# Design review: a minibinder against NusB

The target is the antitermination protein NusB from Chloroflexota.

Target sequence: MSETKQISFDAVVESEGKFTFVAIPFSPREVWGAKPRFSVCGTINEKAVRGTLGALGQDYFLRLGATWLRDNGINPGDQVNVMLALEGPQEENLAEEIKLALIANEKAKTFFDGLPTFYRKNFIRWIESAKRGETRTKRIKEMLILLEEGKREK

Starting binder sequence: DDEYFSEKEAERIVRALIRILRRFGIRSSGRFMRLLRYYLENGLSREKFDEHLFYFEALGIDVTDDLNQ

Predicted structure:
């Protein structure tokens, strides 16, 4: 229920370094529940937008890409109306053996899917660095055990 | 779970974060610098580290190699 809640607010488009964004003036954890990440969709000045919220400390933000900004005529300093709702997770491109192993173990898959990319990529790199298939298979089994235990790294 | 990194690990992570911010032209004079100083003085929790991982993920920045150095 709370995952479908839509929030509207006014914001000023900000920039820092090479990145342009809008700050989130509410706690996504309080509105949509505690989650490892918040993928959102909605509009800025009625123009479609989507992305995963960034977080720094207690501050959350939605980055706006250069192509999107150009195509929609939005610039740093603009005051905009933002409307956002939570969106479902994105599909990943995994080697078939790893994908099948995760699908067969629901607990491990649920935990893996909730991990930041850093942890997921490190597991995948570790498994794929195996030269021999026997070693790769052993590492997959080891990863599943760790994931079932709630461990995010080897 | 509020597991904290050791002082040595926290310093390594903070240095990596500074390198990433510098490489991508993100100014460190405001909210970033205050947080980095806070971590050096008060510690860095695993939870806060994970939130920063999502920050870079949202920006499309792959920090895996920088953090594994």
């Amino acid at each position: 229920m709370s995952e479908t809640k839509q929030i509207s607010f006014d914001a000023v488009v900000e920039s820092e370094g090479k990145f342009t964004f809008v700050a989130i003036p509410f706690s996504p954890r309080e509105v949509w529940g505690a989650k490892p990440r918040f993928s959102v969709c909605g509009t800025i000045n009625e123009k479609a937008v989507r992305g995963t919220l960034g977080a720094l400390g207690q501050d959350y933000f939605l980055r706006l890409g250069a192509t999107w900004l150009r195509d929609n005529g939005i610039n740093p300093g603009d005051q905009v109306n933002v409307m956002l709702a939570l969106e479902g997770p994105q599909e990943e491109n995994l080697a078939e053996e790893i994908k099948l192993a995760l699908i067969a173990n629901e607990k491990a898959k649920t935990f893996f899917d909730g991990l930041p990319t850093f942890y997921r990529k490190n597991f995948i790199r570790w498994i794929e660095s195996a030269k021999r298939g026997e070693t790769r298979t052993k590492r997959i089994k080891e990863m599943l055990i760790l994931l079932e235990e709630g461990k995010r790294e080897k | 779970d509020d597991e904290y990194f050791s002082e040595k690990e926290a310093e390594r992570i903070v240095r990596a974060l500074i390198r990433i911010l510098r490489r991508f032209g993100i100014r460190s004079s405001g909210r970033f610098m205050r947080l980095l100083r806070y971590y050096l003085e008060n510690g860095l929790s695993r939870e806060k580290f994970d939130e920063h991982l999502f920050y870079f993920e949202a920006l499309g920045i792959d920090v895996t190699d920088d953090l594994n150095q």

All structures and outcomes here are computed predictions, not measurements, and real binding may differ.

## 1. Phe49Leu and Tyr55Asp

Our model estimates that Phe49Leu with Tyr55Asp, both in binder helix 3, diminishes binding relative to the starting design. Phe49 originally rests against target Phe118 and Tyr119, and Tyr55 against target Ala55 and Phe61. The variant cannot be placed reliably. Lost aromatic packing is a plausible cause, though neither mutation is tested alone.

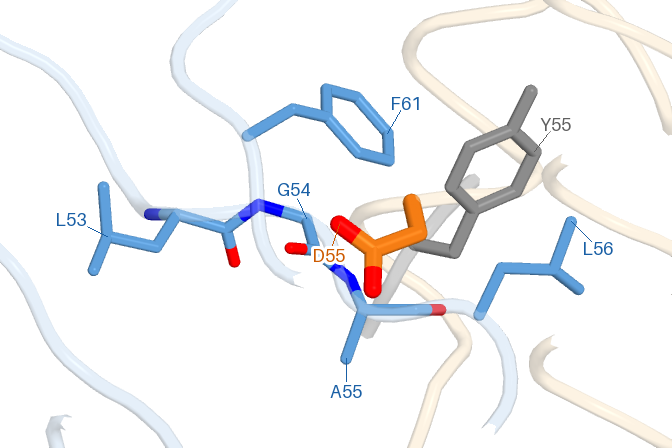
Tyr55Asp overlaid on the earlier pose, with the old side chain gray, the new one orange, and target Leu53, Gly54, Ala55, Leu56 and Phe61 blue. In every panel, a dashed line is a polar contact in that particular model; some don't hold up in repeat predictions, and the text doesn't count them.

## 2. Gly25His

Carrying Gly25His, the modelled complex appears about as stable as the starting one. This loop glycine grazes target Gly17 and Lys18, while histidine grazes only Gly17. A new hydrogen bond from binder Arg46 to target Tyr119 brings no evident benefit, and the mutation is not kept.

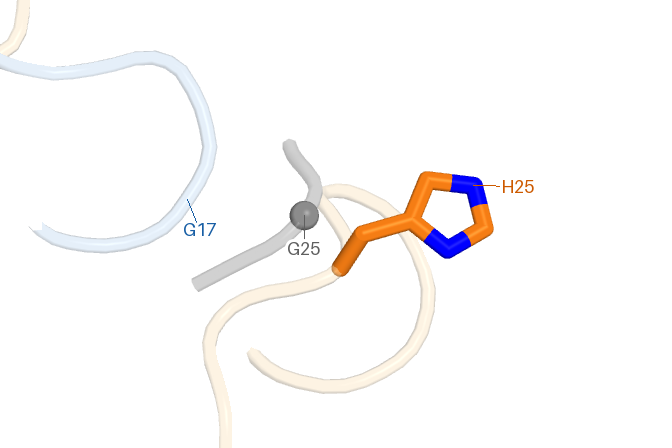
Gly25His beside target Gly17.

## 3. Asp50Glu

The Asp50Glu variant shows essentially unchanged predicted binding and is set aside. In helix 3, Asp50 hydrogen-bonds to target Tyr119 and forms a salt bridge with target Arg152. Glutamate preserves the charge, which may suffice, but its contacts are uncertain.

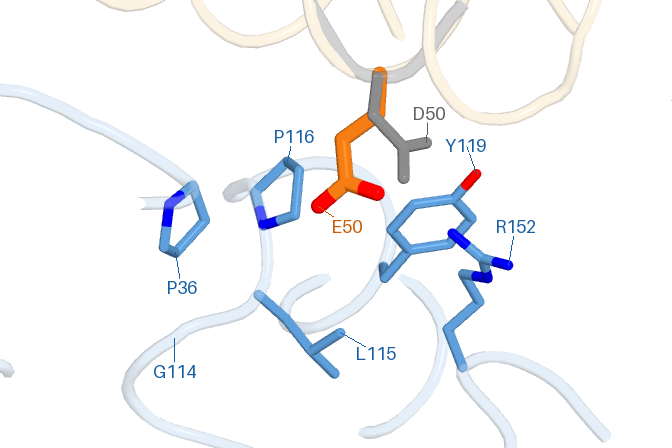
Asp50Glu overlaid on the earlier pose, near target Pro116, Tyr119 and Arg152.

## 4. Thr64Ile

Thr64Ile is likely a setback. Thr64, in the binder's final loop, lies against target Phe118 and Lys121. Isoleucine adds bulk and removes a hydroxyl, which may suit this partly polar site poorly, although the model offers no dependable arrangement to confirm it.

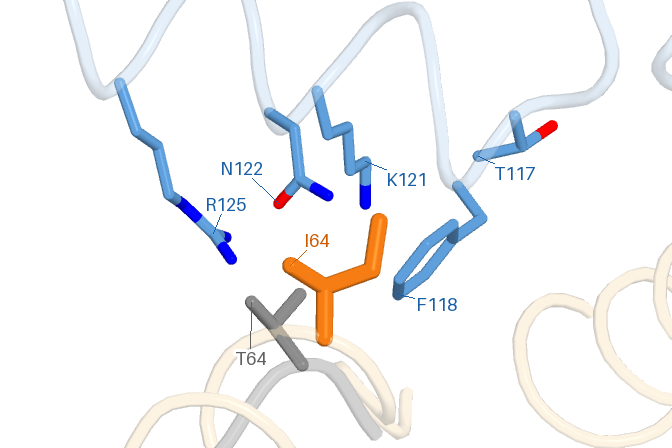
Thr64Ile near target Phe118, Lys121 and Asn122.

## 5. Ile26Asn

Following Ile26Asn, the target is expected to be bound less well than by the starting design. Ile26 makes a hydrophobic contact from a binder loop to target Phe19. The variant's placement is unresolved, but a polar amide is probably a poorer partner for that ring.

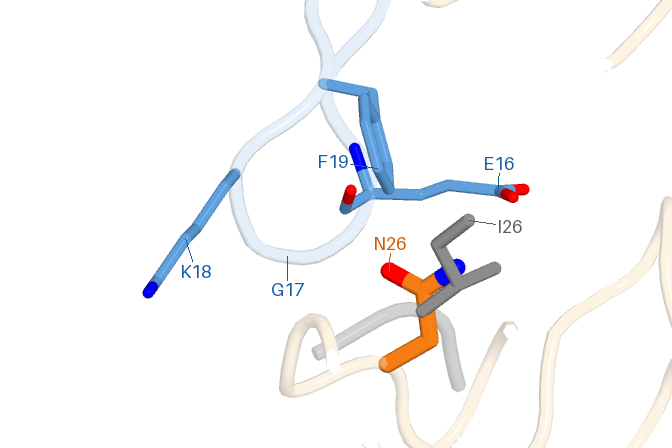
Ile26Asn beside target Glu16, Gly17, Lys18 and Phe19.

## 6. Arg22Glu

For the Arg22Glu variant, predicted binding is on par with that of the starting design, which stays in place. Neither side chain at this helix 1 position makes lasting contact with the target, which probably explains why reversing the charge matters little.

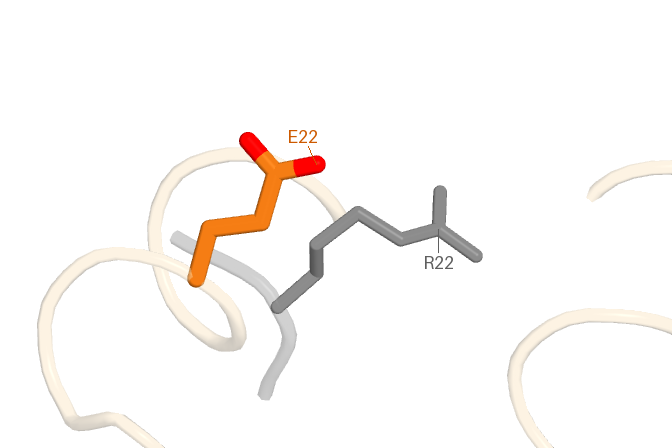
Arg22Glu, with no target residue close enough to draw.

## 7. Tyr55Thr and Ala58Phe

Our model estimates that Tyr55Thr with Ala58Phe weakens binding. In the starting helix 3, Tyr55 lies against target Ala55 and Phe61, and the Ala58 backbone hydrogen-bonds to target Arg63. Losing one ring could leave a gap, and adding the other could cause crowding. The new contacts are uncertain, and either mutation may be responsible.

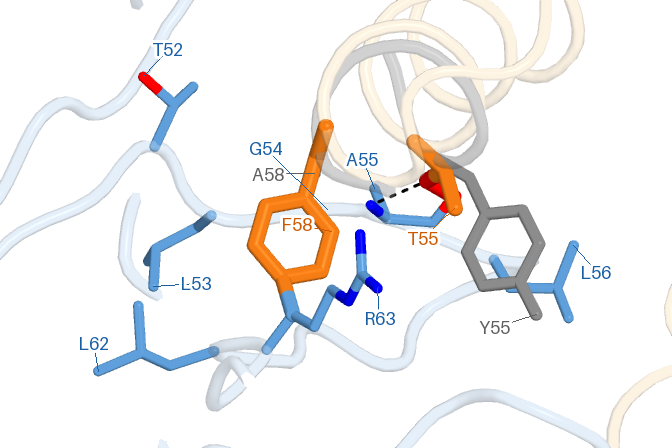
Tyr55Thr and Ala58Phe near target Gly54, Ala55, Leu56 and Arg63.

## 8. Leu53Ile

With Leu53Ile, the modelled complex appears more stable than the starting one, making this the best design so far. In helix 3, isoleucine meets the same target residues as leucine: Pro116, Phe118 and Tyr119. The binder shifts, bringing its Glu57 against target Pro116, while its Asp50 loses packing with target Tyr119 but keeps the hydrogen bond. The gain may come from this repositioning, though the contacts do not clearly explain it.

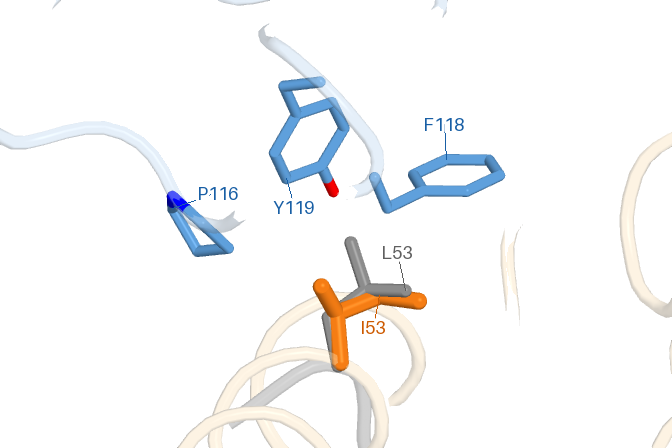
Leu53Ile against target Pro116, Phe118 and Tyr119, with the old binder overlaid on the new pose.

## 9. Arg46Leu and Asn68Phe

The variant adding Arg46Leu and Asn68Phe shows sharply reduced predicted binding. Arg46 in helix 3 forms a salt bridge with target Glu153, and Asn68 in the final loop hydrogen-bonds to target Asn122. No reliable complex emerges. Neither hydrophobic side chain can make those bonds, which may explain the loss, but their shares cannot be separated.

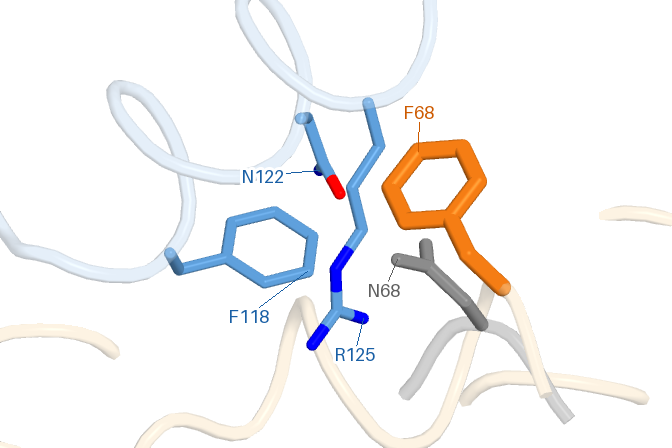
Asn68Phe overlaid on the earlier pose, near target Phe118, Asn122 and Arg125.

## 10. Gly30Ser

Gly30Ser is likely a step backward. This loop glycine has no persistent target contact and the variant's placement is unclear, so contacts do not explain the result. The loop may need a backbone shape that glycine adopts more easily.

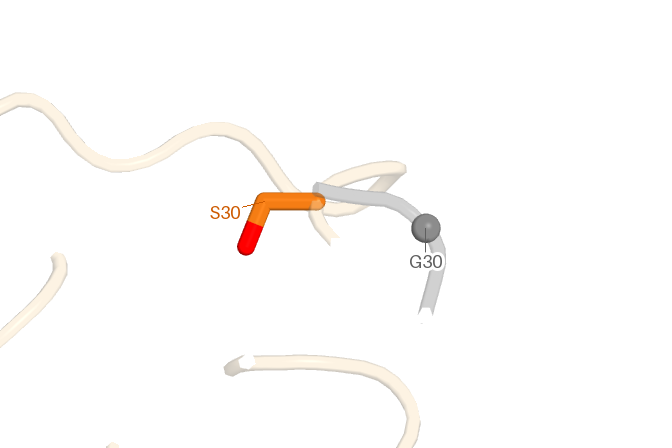
Gly30Ser overlaid on the earlier pose, with no target residue near enough to show.

## 11. Glu57Ile

After Glu57Ile, the target is expected to be bound far less well than by the best design so far. From helix 3, Glu57 touches target Pro116 and hydrogen-bonds to both the backbone and side chain of target Thr117. The new contacts are unresolved, but isoleucine's side chain cannot hydrogen-bond, suggesting that a polar anchor is lost.

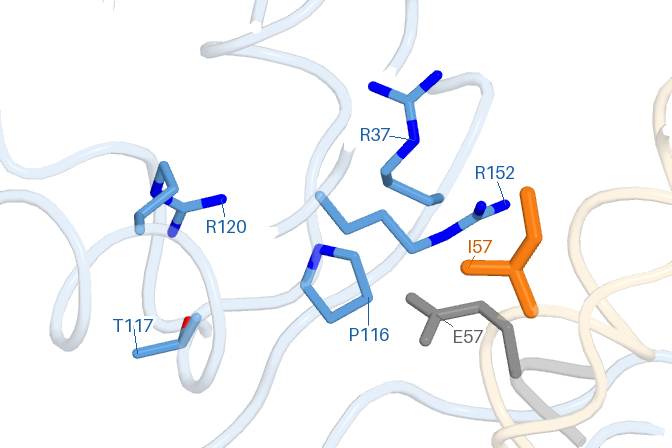
Glu57Ile near target Arg37, Pro116 and Thr117.

## 12. Thr64Ile

For Thr64Ile, now on the Ile53 background, predicted binding is far weaker than that of the best design so far. Threonine still sits against target Phe118 and Lys121, and the isoleucine variant again cannot be placed with confidence. The repeated loss suggests that threonine's size or hydroxyl matters here.

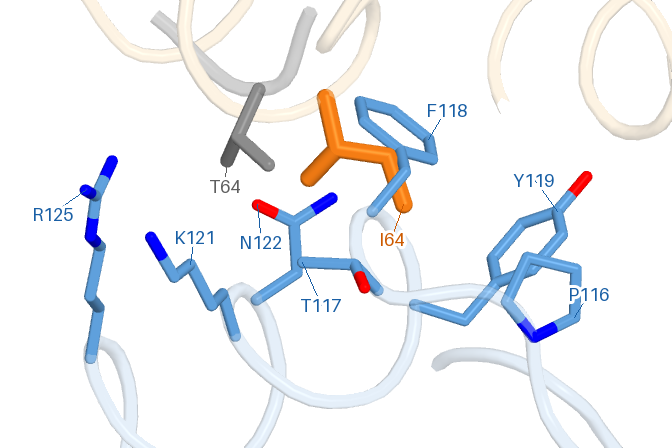
Thr64Ile overlaid on the earlier pose, near target Phe118, Lys121 and Asn122.

## 13. Asp50Gly and Thr64Asn

Our model estimates that Asp50Gly with Thr64Asn greatly diminishes binding. Glycine removes the carboxylate that engages target Tyr119 and Arg152, and may loosen helix 3. Asparagine stays polar but changes the shape presented to target Phe118 and Lys121. Either could contribute, and the resulting interface is uncertain.

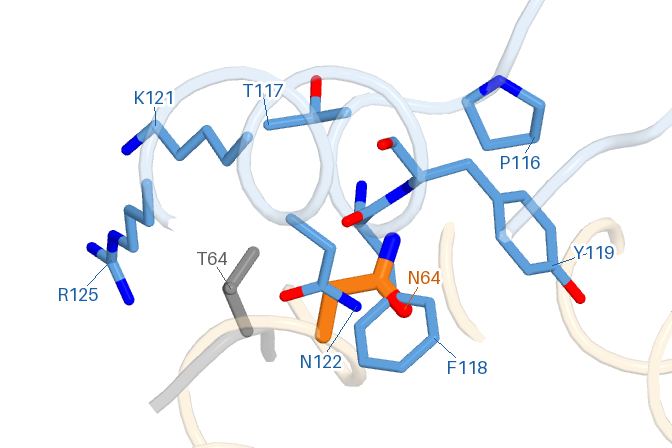
Thr64Asn overlaid on the earlier pose, near target Phe118, Lys121 and Asn122.

## 14. Phe32Ala and Ala58Gly

Carrying Phe32Ala and Ala58Gly, the modelled complex appears far more stable than that of the best design so far, and both mutations are kept. In the Ile53 background, Phe32 in helix 2 has no lasting target contact, whereas alanine brushes target Leu56. In helix 3, Ala58 shares a backbone hydrogen bond with target Ala55, while glycine instead lightly touches target Thr52, Leu53, Gly54, Phe61 and Arg63.

The binder shifts. Its Phe24 now lies against target Lys18 and Phe19 and forms a backbone hydrogen bond with that lysine, while its Ile53 leaves target Phe118 and Tyr119. Removing bulk may permit a better fit, but neither mutation can be credited alone.

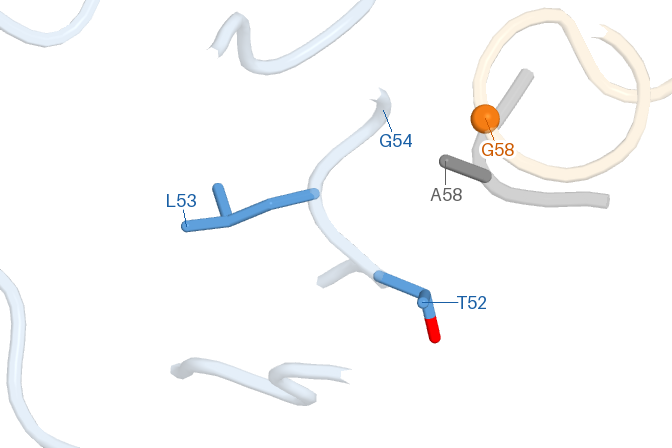
Ala58Gly beside target Thr52, Leu53 and Gly54, with the old binder overlaid on the new pose.

## 15. Ile53Leu

The Ile53Leu variant shows improved predicted binding and becomes the best design so far. Isoleucine here reaches only target Pro116, while leucine also recovers target Phe118 and Tyr119. Binder Phe54 gains contact with target Leu115, and binder Tyr55 a backbone hydrogen bond with target Ala55. These gains seem to outweigh binder Phe24 losing its packing with target Lys18 and binder Arg46 approaching the like-charged target Arg152. Given design 8, the preferred isomer apparently depends on how the binder sits.

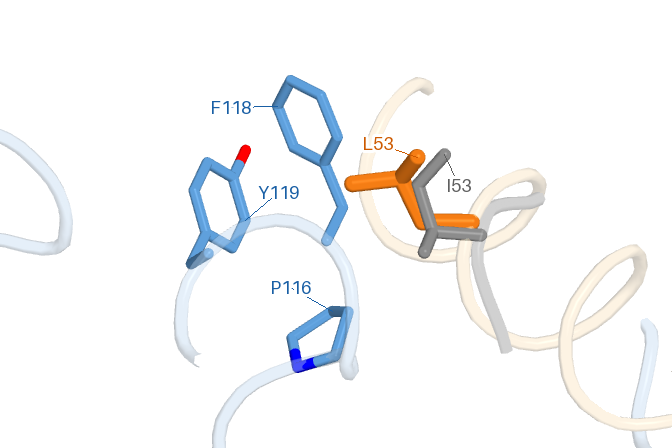
Ile53Leu against target Pro116, Phe118 and Tyr119.

## 16. Gly58Glu

Gly58Glu is likely a major setback. Glycine skims target Gly54, Phe61 and Arg63, whereas glutamate makes a backbone hydrogen bond with target Ala55 in a shifted complex. Binder Phe24 and Arg31 lose their hydrogen bonds to the backbones of target Lys18 and Leu56, respectively, and binder Ile26 leaves target Glu16. There is probably too little room for a long side chain in the previous arrangement.

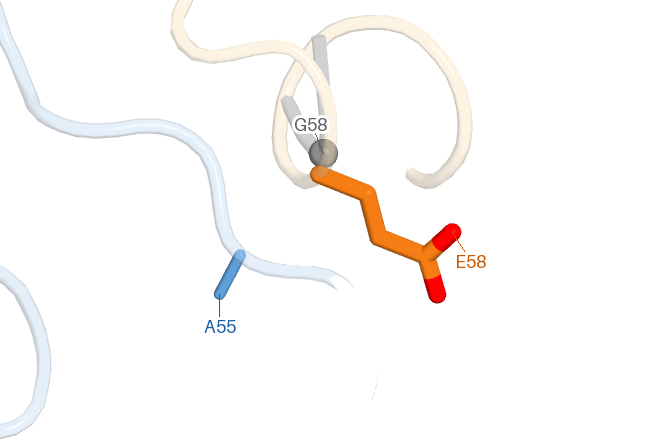
Gly58Glu beside target Ala55, with the old binder overlaid on the new pose.

## 17. Ala32Ile

Following Ala32Ile, the target is expected to be bound about as well as by the best design so far, so alanine stays. Isoleucine turns a glancing contact with target Leu56 into fuller packing, and binder Phe24 and Phe54 gain packing with target Lys18 and Pro36. However, binder Glu51 and His52 leave target Gly57 and Leu56, and binder Tyr55 loses its backbone bond to target Ala55. These changes may cancel out.

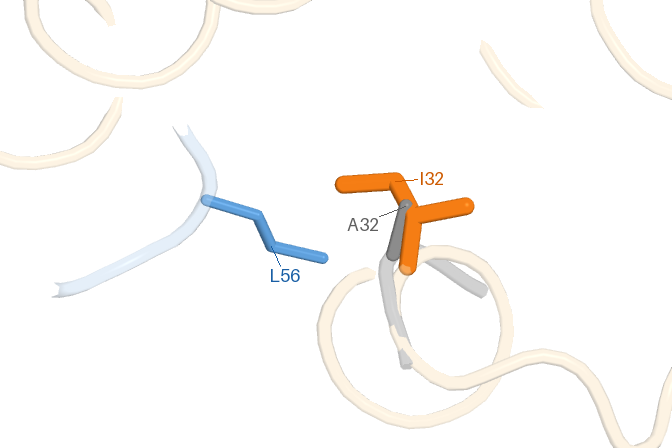
Ala32Ile beside target Leu56.

## The best design and what NusB wants

Design 15 is the best overall, with predicted binding far better than the start's. It differs from the start only by Phe32Ala and Ala58Gly, since position 53 returns to leucine.

Final binder sequence: DDEYFSEKEAERIVRALIRILRRFGIRSSGRAMRLLRYYLENGLSREKFDEHLFYFEGLGIDVTDDLNQ

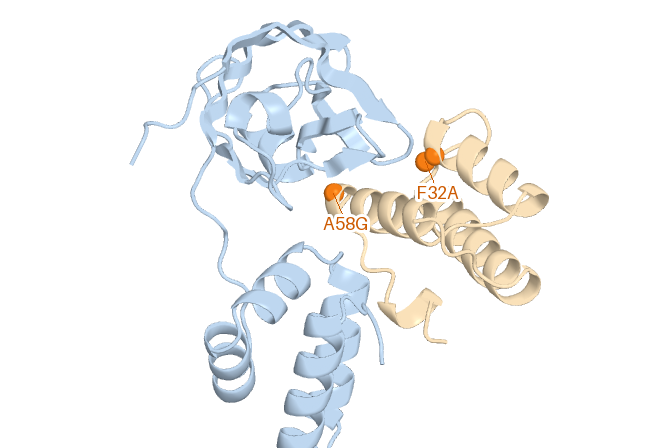
The whole final complex, with the target pale blue, the binder pale orange and side chains that differ from the start as orange spheres.

The predictions favor an interface centered on binder helix 3. Hydrophobic Phe49, Leu53 and Phe54 cover the target patch of Leu115, Pro116, Phe118 and Tyr119. Aromatic Tyr55 meets target Ala55, Leu56 and Phe61, while binder Phe24, Ile26, Leu59 and Ile61 gather around target Phe19. Polar side chains complete the fit: binder Glu57 with target Thr117 and Arg37, an acid at binder position 50 with target Tyr119 and Arg152, and binder Arg46 and Asn68 with target Glu153 and Asn122, respectively. Several of these roles rest only on contacts or paired mutations.

In the binder, the predictions also favor Gly58 together with alanine or isoleucine at 32, and keeping Gly30 and Thr64. They argue against a large side chain at 58, a polar one at 26, and hydrophobic replacements for the polar anchors. Position 53 is worth rechecking whenever the binder shifts.